# Side-chain substitutions in a minibinder against a sigma-70 family protein

A tyrosine sits on a target helix among lysines and arginines, giving this site an aromatic ring in positively charged surroundings. The target is an RNA polymerase sigma factor of the sigma-70 family, and the binder is a 64-residue minibinder with three helices. No experimental measurements are used, so all structures and binding effects are computational predictions.

Target sequence: MTLKELFSMQADLNKLKSLSMELANLEEFNPYRNNVITDMPKGGQGKDVTAWYIEEKERLRGKIKTYEEKLRRDRAKVEAFIAAAPHPESEIIRYRVINDLSWDDIGAIVGYSRSWVSKVFYRYIKKTEKTESSLDSRARV

Starting binder: SEAERERRLEEEERQALELLAHLDRIAGPSPDGLASLSPEQRAAVERQMEEAVRVLDRLAAERQ

The predicted pose of the binder on its target:
């Protein structure tokens, strides 16, 4: 597992969260809010706003589905990496990569300085990159 | 170019990780590994660790 792989997955997760928020905000938008609720048909502008609203929701849902599919592959790899890590590295990696917490916040949770927490994180990623290369050589036997 | 940018980011990452590996050899793996250092040495090691982490955090943000 590389730093690039971890933070690329985090970027996708953050993008998915942003798209989900945008869809939720759009669903709170009611194209009928300024319309009188009657049995009368709405005007052409009402139809245009409704068509736009439906099309925009489908656009956002399509993007969300794309990122969900991408994340299923990337997140499974990251979750397996976290599950293989010992305490406290597994918790620190999850807090930083999945929960996107700052080093200060993580330090407050685990009871150590931000400098120690960040050092442990980066050191572990570097160590496991080196070990994976060694294991690949042995796996050929 | 994008390839040159990526190469620059990878080189910066490599240098920052080497600095942390060096500081790890001085301080050791535990939170109290710095306890054997003088206050001046501890402050210097912590400052250099924070500098290396600042670089790595910036590189992570540039990959967003």
């Amino acid at each position: 597992m590389t730093l690039k792989e971890l933070f690329s997955m985090q970027a996708d997760l953050n993008k998915l969260k942003s798209l989900s928020m945008e869809l939720a905000n759009l669903e709170e938008f009611n194209p009928y809010r300024n319309n009188v609720i009657t049995d009368m048909p709405k005007g052409g502008q009402g139809k245009d706003v409704t068509a736009w609203y439906i099309e925009e929701k489908e656009r956002l849902r399509g993007k969300i589905k794309t990122y969900e599919e991408k994340l299923r592959r990337d997140r499974a790899k990251v979750e397996a990496f976290i599950a293989a890590a010992p305490h406290p590295e597994s918790e620190i990696i999850r807090y930083r990569v999945i929960n996107d917490l700052s080093w200060d916040d993580i330090g407050a949770i685990v009871g150590y300085s931000r400098s120690w927490v960040s050092k442990v994180f980066y050191r572990y990623i570097k160590k496991t990159e080196k070990t994976e290369s060694s294991l690949d050589s042995r796996a050929r036997v | 170019s994008e390839a040159e940018r990526e190469r620059r980011l990878e080189e910066e990452e490599r240098q920052a990780l080497e600095l942390l590996a060096h500081l790890d050899r001085i301080a050791g793996p535990s939170p109290d590994g710095l306890a054997s250092l003088s206050p001046e040495q501890r402050a210097a090691v912590e400052r250099q660790m924070e500098e290396a982490v600042r670089v790595l955090d910036r590189l992570a943000a540039e990959r967003q």

Each step makes substitutions in the parent, the best binder so far, and is compared with it.

## Step 1

The Glu6Trp + Pro31Thr + Leu56Trp change is predicted to hurt binding. In the parent, Glu6 of helix 1 forms a salt bridge with target Lys4, Pro31 of helix 2 rests against target Tyr112 and Trp116, and Leu56 of helix 3 meets target Tyr122. The variant cannot be placed reliably. Lost charge pairing and added bulk are both possible causes, and the parent stays.

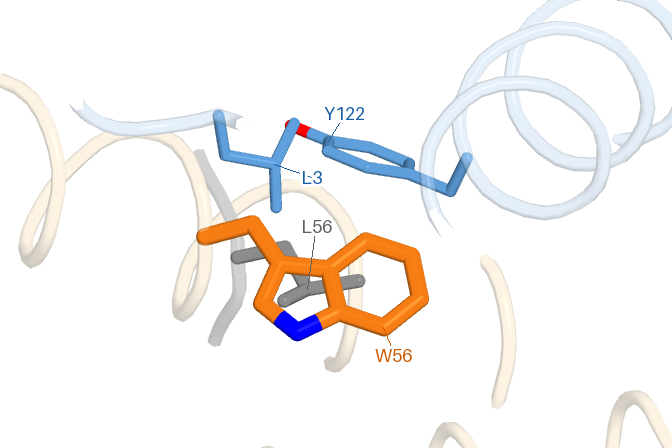
Leu56Trp near target Leu3 and Tyr122, with the old side chain gray, the new one orange and target residues blue. These views use one predicted model apiece and draw its polar contacts as dashes; the text goes by what most predictions agree on, which may be fewer bonds.

## Step 2

Our calculations indicate that Glu13Arg + Asp24Thr disfavors complex formation. In helix 1, Glu13 lies against target Leu3, while Asp24 forms salt bridges with target Lys119 and Arg123. Threonine cannot supply that negative charge, and arginine adds positive charge near a basic surface. Either could explain the uncertain pose, and neither is kept.

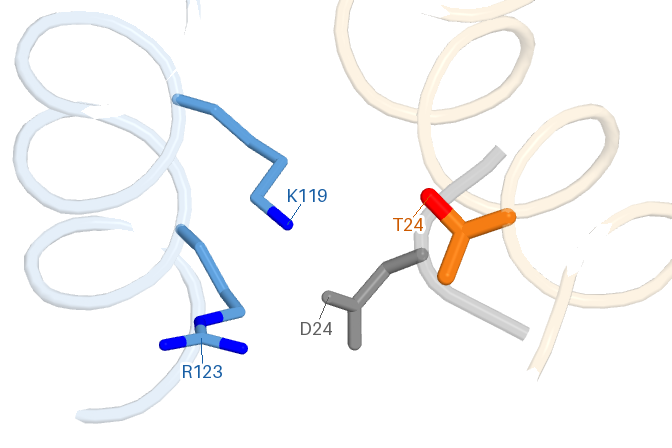
Asp24Thr, overlaid on the parent's pose, with target Lys119 and Arg123.

## Step 3

Glu18Gln + Met49Ile + Leu56Val reduces predicted target engagement relative to the parent. Glu18 only grazes target Lys126, Met49 in helix 3 leans on target Lys119, and Leu56 covers target Tyr122. The variant has no dependable pose, so the individual effects cannot be separated. It is set aside.

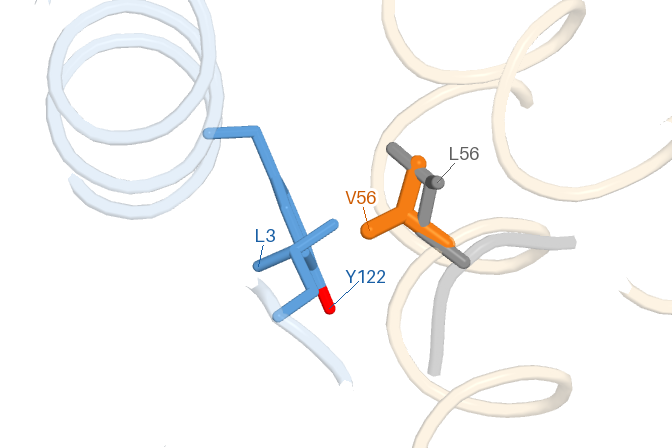
Leu56Val, overlaid on the parent's pose, with target Leu3 and Tyr122.

## Step 4

With Glu13Trp + Ser30Val + Leu56Tyr, the modelled complex seems more loosely bound. Large rings replace the side chains touching target Leu3 and Tyr122, and valine replaces a loop serine that brushes target Trp116. Crowding is plausible, but the placement is too uncertain to show it. The parent is unchanged.

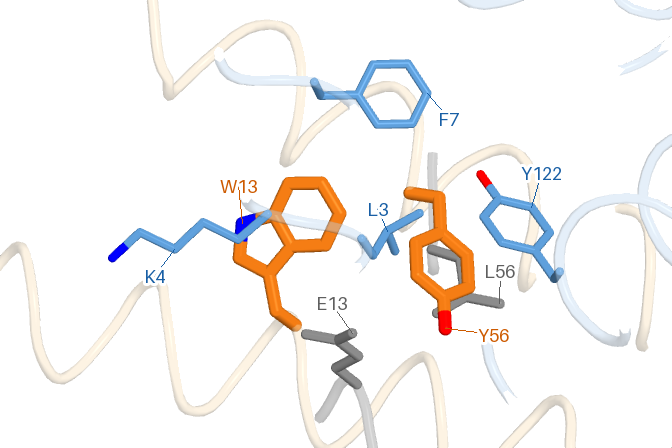
Glu13Trp + Leu56Tyr with target Leu3, Lys4, Phe7 and Tyr122.

## Step 5

The Ser30Pro + Glu50Asp change is predicted to help binding. In helix 3, the shorter Asp50 keeps the glutamate's hydrogen bond to target Ser115 and adds a salt bridge with target Lys119. Pro30 makes no consistent contact, though it may stiffen the loop.

Elsewhere, binder Glu10 pairs with target Lys4, while binder Asp24 and Gly28 lose their bonds to target Lys119, and Pro31 leaves target Tyr112. Neither substitution can be credited alone, and both enter the new parent.

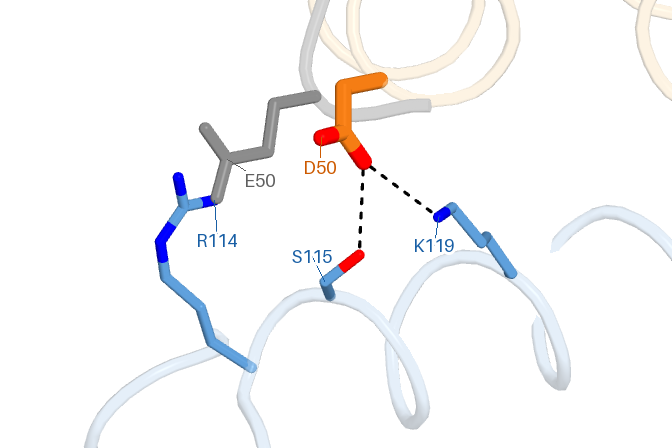
Glu50Asp with target Arg114, Ser115 and Lys119.

## Step 6

Our calculations indicate that Glu10Gln + Asp24Glu + Glu46Phe strongly disfavors complex formation. Glutamine removes the charge paired with target Lys4, and phenylalanine removes an acid from the edge of target Lys119. Glu24 retains the charge that pairs with target Arg123 but changes its reach. No trustworthy pose emerges to distinguish these effects, and all are dropped.

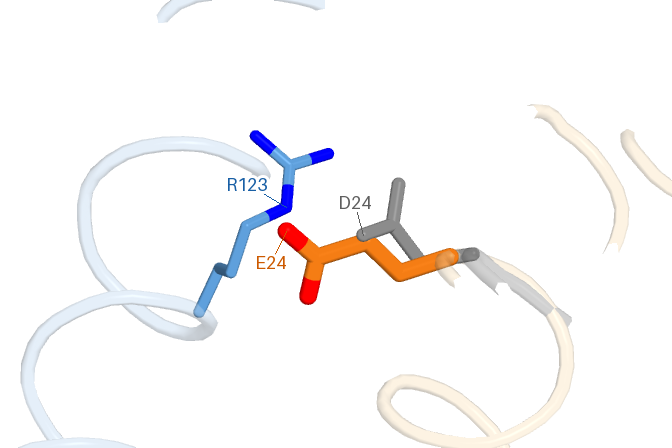
Asp24Glu, overlaid on the parent's pose, with target Arg123.

## Step 7

Leu17Trp + Leu20Val + Asp57Leu sharply reduces predicted target engagement. All three positions adjoin target Tyr122. Leu17 also contacts target Leu3 and Lys126, Leu20 touches only lightly, and Asp57 in helix 3 hydrogen-bonds to target Trp103 and Tyr122. A leucine side chain cannot accept hydrogen bonds, which may contribute to the loss of a defined pose. The parent stands.

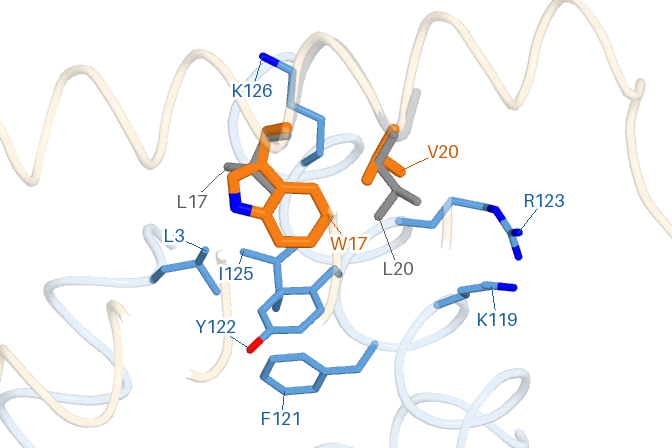
Leu17Trp + Leu20Val, overlaid on the parent's pose, with target residues including Leu3, Tyr122, Arg123 and Lys126.

## Step 8

With Leu17Trp + Met49Tyr + Asp50Gln, the modelled complex seems far more loosely bound. Rings replace Leu17, beside target Tyr122, and Met49, beside target Lys119. Glutamine can still hydrogen-bond but cannot reproduce Asp50's salt bridge to that lysine. The pose is unresolved and the variant is discarded. Leu17Trp has now appeared in both of the last two steps, though never alone.

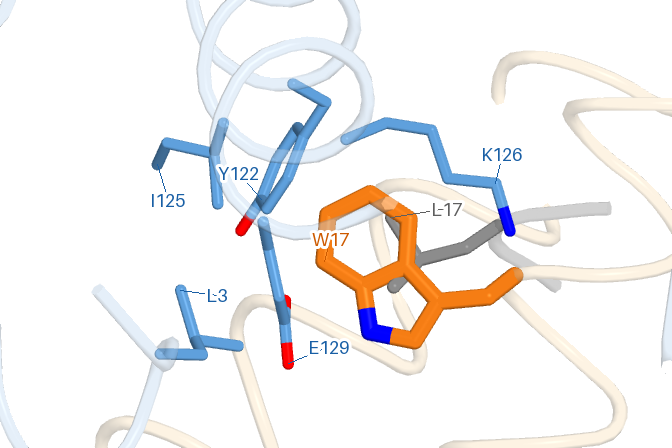
Leu17Trp with target Leu3, Tyr122, Ile125, Lys126 and Glu129.

## Step 9

The Leu19Asp + Val55Ala + Asp57Glu change is predicted to hurt binding severely, and it yields no reliable pose. Leu19 and Val55 have no lasting target contact, so their replacement might act through the binder's fold. Glu57 keeps the charge but may be too long for the hydrogen bonds to target Trp103 and Tyr122. None is retained.

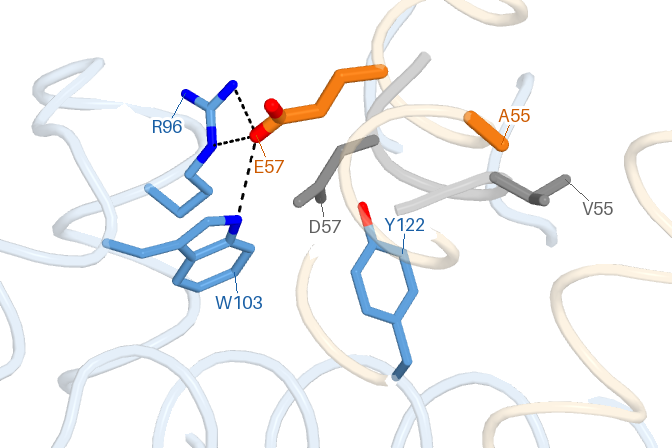
Asp57Glu + Val55Ala with target Arg96, Trp103 and Tyr122.

## Step 10

Our calculations indicate that Met49Ile favors complex formation. Methionine contacts target Lys119, whereas isoleucine meets both Lys119 and Ser115, perhaps because a compact, branched side chain fits better there. The pose shifts: binder Asp24 regains its salt bridge to target Lys119 as Asp50 loses its own, and Leu20 settles against target Arg123. Binder Glu13 and Arg63 draw away from target Leu3 and Phe7, respectively.

Ile49 joins the parent. Its effect alone suggests that the loss in step 3 came from its companions or from the different background.

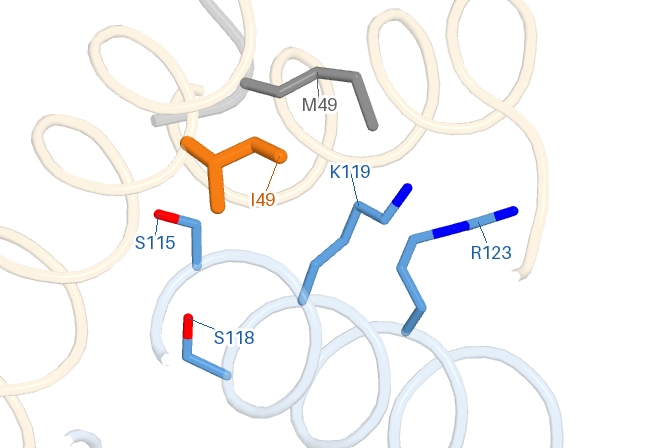
Met49Ile with target Ser115, Ser118, Lys119 and Arg123.

## Step 11

Glu46Lys greatly reduces predicted target engagement. In the current pose, Glu46 of helix 3 hydrogen-bonds to target Ser113 and contacts target Ser115, including through a backbone hydrogen bond. Lysine offers no side-chain acceptor and brings positive charge toward target Arg114, which may be why the variant finds no settled position. Glu46 stays.

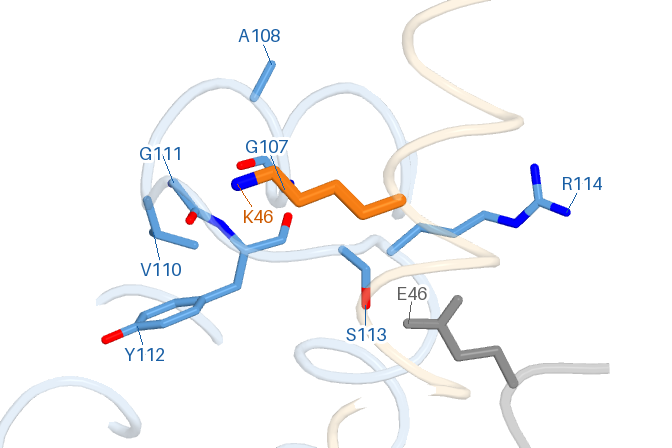
Glu46Lys, overlaid on the parent's pose, with target residues including Tyr112, Ser113 and Arg114.

## Step 12

With Asp24Ile + Pro30Val + Leu34Gly, the modelled complex seems much more loosely bound. Isoleucine cannot make Asp24's salt bridges to target Lys119 and Arg123. Pro30 by now lies against target Tyr112 and Trp116, and Leu34 in helix 2 also meets Trp116. Charge pairing and aromatic contacts are therefore altered together. The variant lacks a credible pose and is not kept.

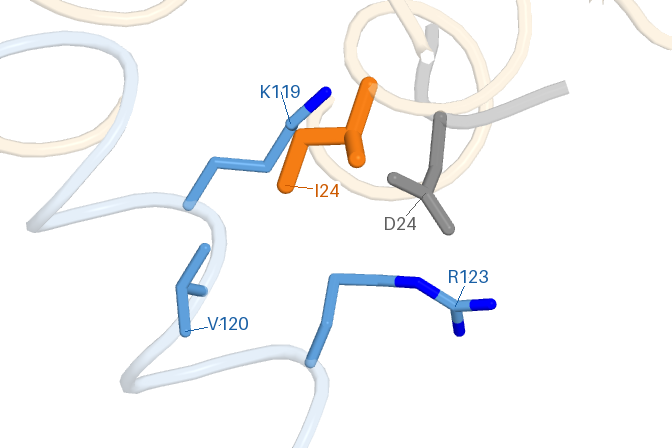
Asp24Ile, overlaid on the parent's pose, with target Lys119, Val120 and Arg123.

## Step 13

The His22Phe + Pro30Gly + Leu34Glu change is predicted to hurt binding. Position 22 stays clear of the target. Gly30 loses target Tyr112 and only skims Trp116, while Glu34 gives up the leucine's contact with Trp116.

Binder Glu6 and Glu13 gain contacts with target Lys4 and Leu3, respectively, but Leu20 leaves target Arg123. Stripping nonpolar cover from the aromatic patch probably outweighs the gains, and the parent remains.

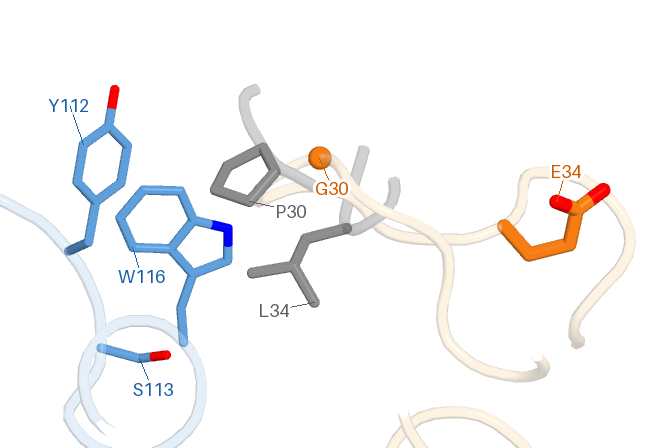
Pro30Gly + Leu34Glu with target Tyr112, Ser113 and Trp116.

## Step 14

Our calculations indicate that Pro29Gly disfavors complex formation. The loop proline only brushes target Trp116, and glycine makes faint contacts with target Trp116, Lys119 and Arg123. Binder Pro31 displaces Pro30 on target Tyr112 and Trp116, Leu20 loses target Arg123, and Glu13 regains target Leu3. Pro29 seems to matter by shaping the loop, and it is retained.

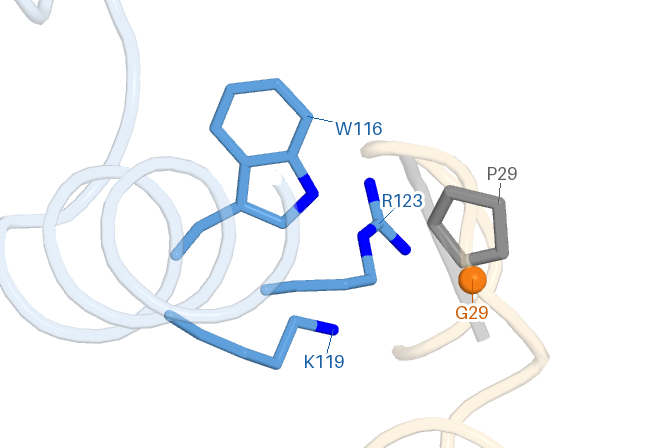
Pro29Gly with target Trp116, Lys119 and Arg123.

## Step 15

Glu13Asp + Leu34Val + Leu56Tyr lowers predicted target engagement by a wide margin. Shorter side chains replace Glu13, at the edge of target Leu3, and Leu34, against target Trp116. A larger one replaces Leu56 against target Tyr122. Poor fit is possible at any of these sites, but the pose is too doubtful to say which. The variant is dropped.

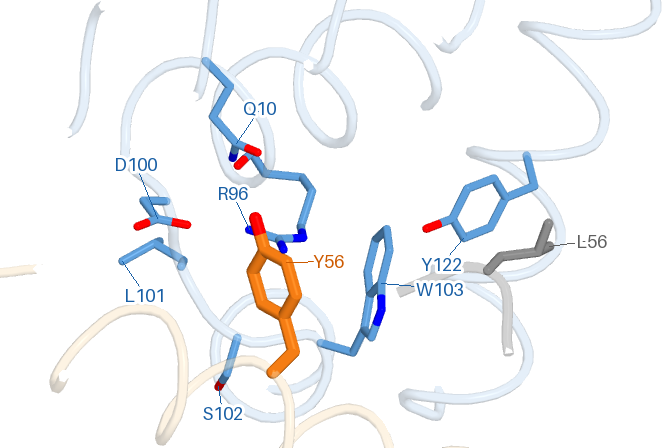
Leu56Tyr, overlaid on the parent's pose, with target residues including Gln10, Trp103 and Tyr122.

## Step 16

With Glu13Ile, the modelled complex seems far more loosely bound and has no well-defined arrangement. Glu13 makes only a marginal contact with target Leu3, which does not explain so large a loss. The glutamate stays.

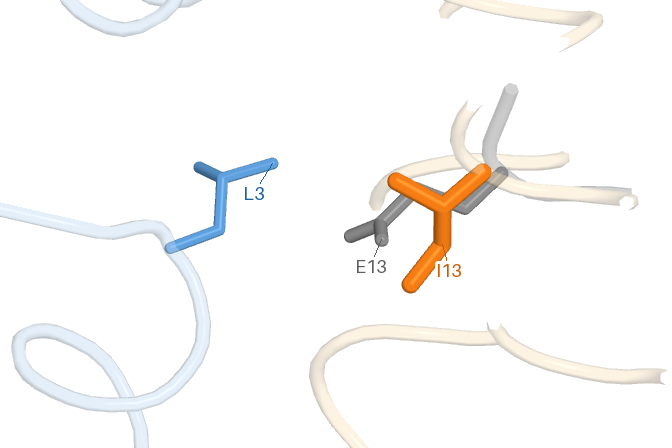
Glu13Ile with target Leu3.

## Step 17

The Leu19Met + Val55Thr + Leu59Val change is predicted to help binding. Position 19 in helix 1 and positions 55 and 59 in helix 3 make no persistent target contact before or after. Binder Glu13 does return to target Leu3, so a small adjustment between the helices may be involved, but the contacts identify no clear cause. All three are carried forward.

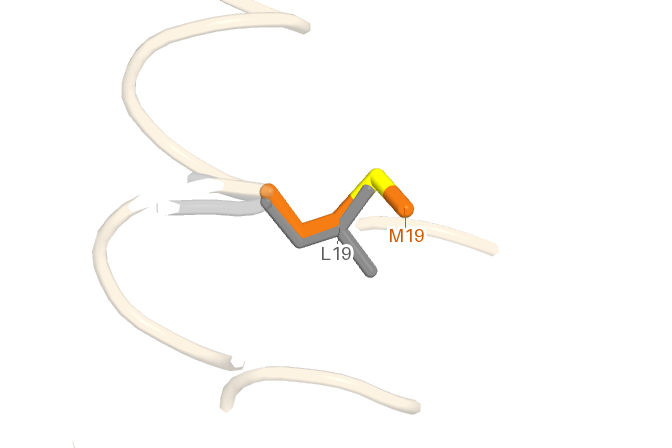
Leu19Met, with no target residue close enough to be drawn.

## Step 18

Our calculations indicate that Leu34Phe + Leu56Gln strongly disfavors complex formation. Phenylalanine enlarges a side chain that now only grazes target Trp116, and glutamine puts a polar amide where leucine meets target Tyr122. The variant cannot be positioned with confidence and is discarded. Every Leu56 replacement has accompanied a loss, although always alongside other substitutions.

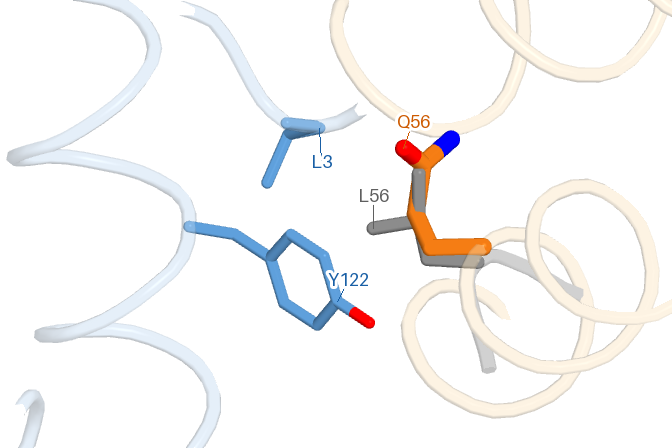
Leu56Gln with target Leu3 and Tyr122.

## The final design

The best design comes from step 17 and carries Leu19Met + Ser30Pro + Met49Ile + Glu50Asp + Val55Thr + Leu59Val. It is predicted to bind far better than the starting design, and its interface is modelled with confidence.

Final binder: SEAERERRLEEEERQALEMLAHLDRIAGPPPDGLASLSPEQRAAVERQIDEAVRTLDRVAAERQ

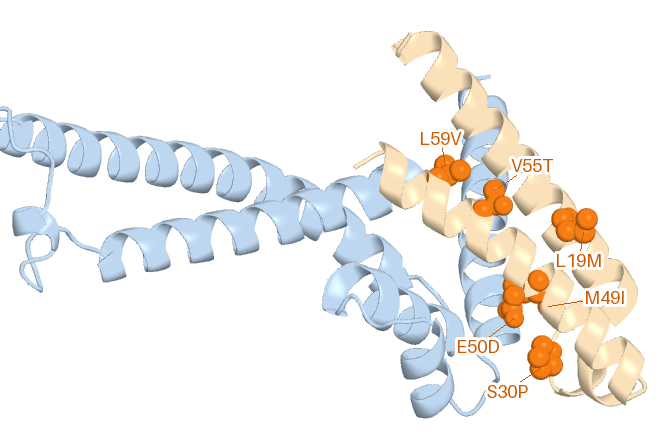
The final complex, with the target pale blue, the binder pale orange and side chains that differ from the start shown as orange spheres.

## What this target wants

The predictions favor medium-sized aliphatic side chains around target Tyr122, supplied by binder Leu17, Leu20, Val53 and Leu56, with Ala60 nearby against target Phe7. They favor isoleucine over methionine at binder position 49, against target Ser115 and Lys119. In the loop, Pro29 appears to help position Pro30 over target Tyr112 and Trp116.

Acidic binder residues carry the main polar contacts. Asp24 pairs with target Lys119 and Arg123, Asp50 pairs with target Arg114 and hydrogen-bonds to Ser115, and Asp57 hydrogen-bonds to target Trp103 and Tyr122. Glu46 sits against target Ser115, and Glu13 against target Leu3.

The clearest things to avoid, each tested alone, are lysine at binder position 46, isoleucine at 13 and glycine at 29. The predictions also lean against bulky rings at 17 and 56 and against replacing Asp24, Leu34 or Asp57, though that evidence comes only from combined substitutions.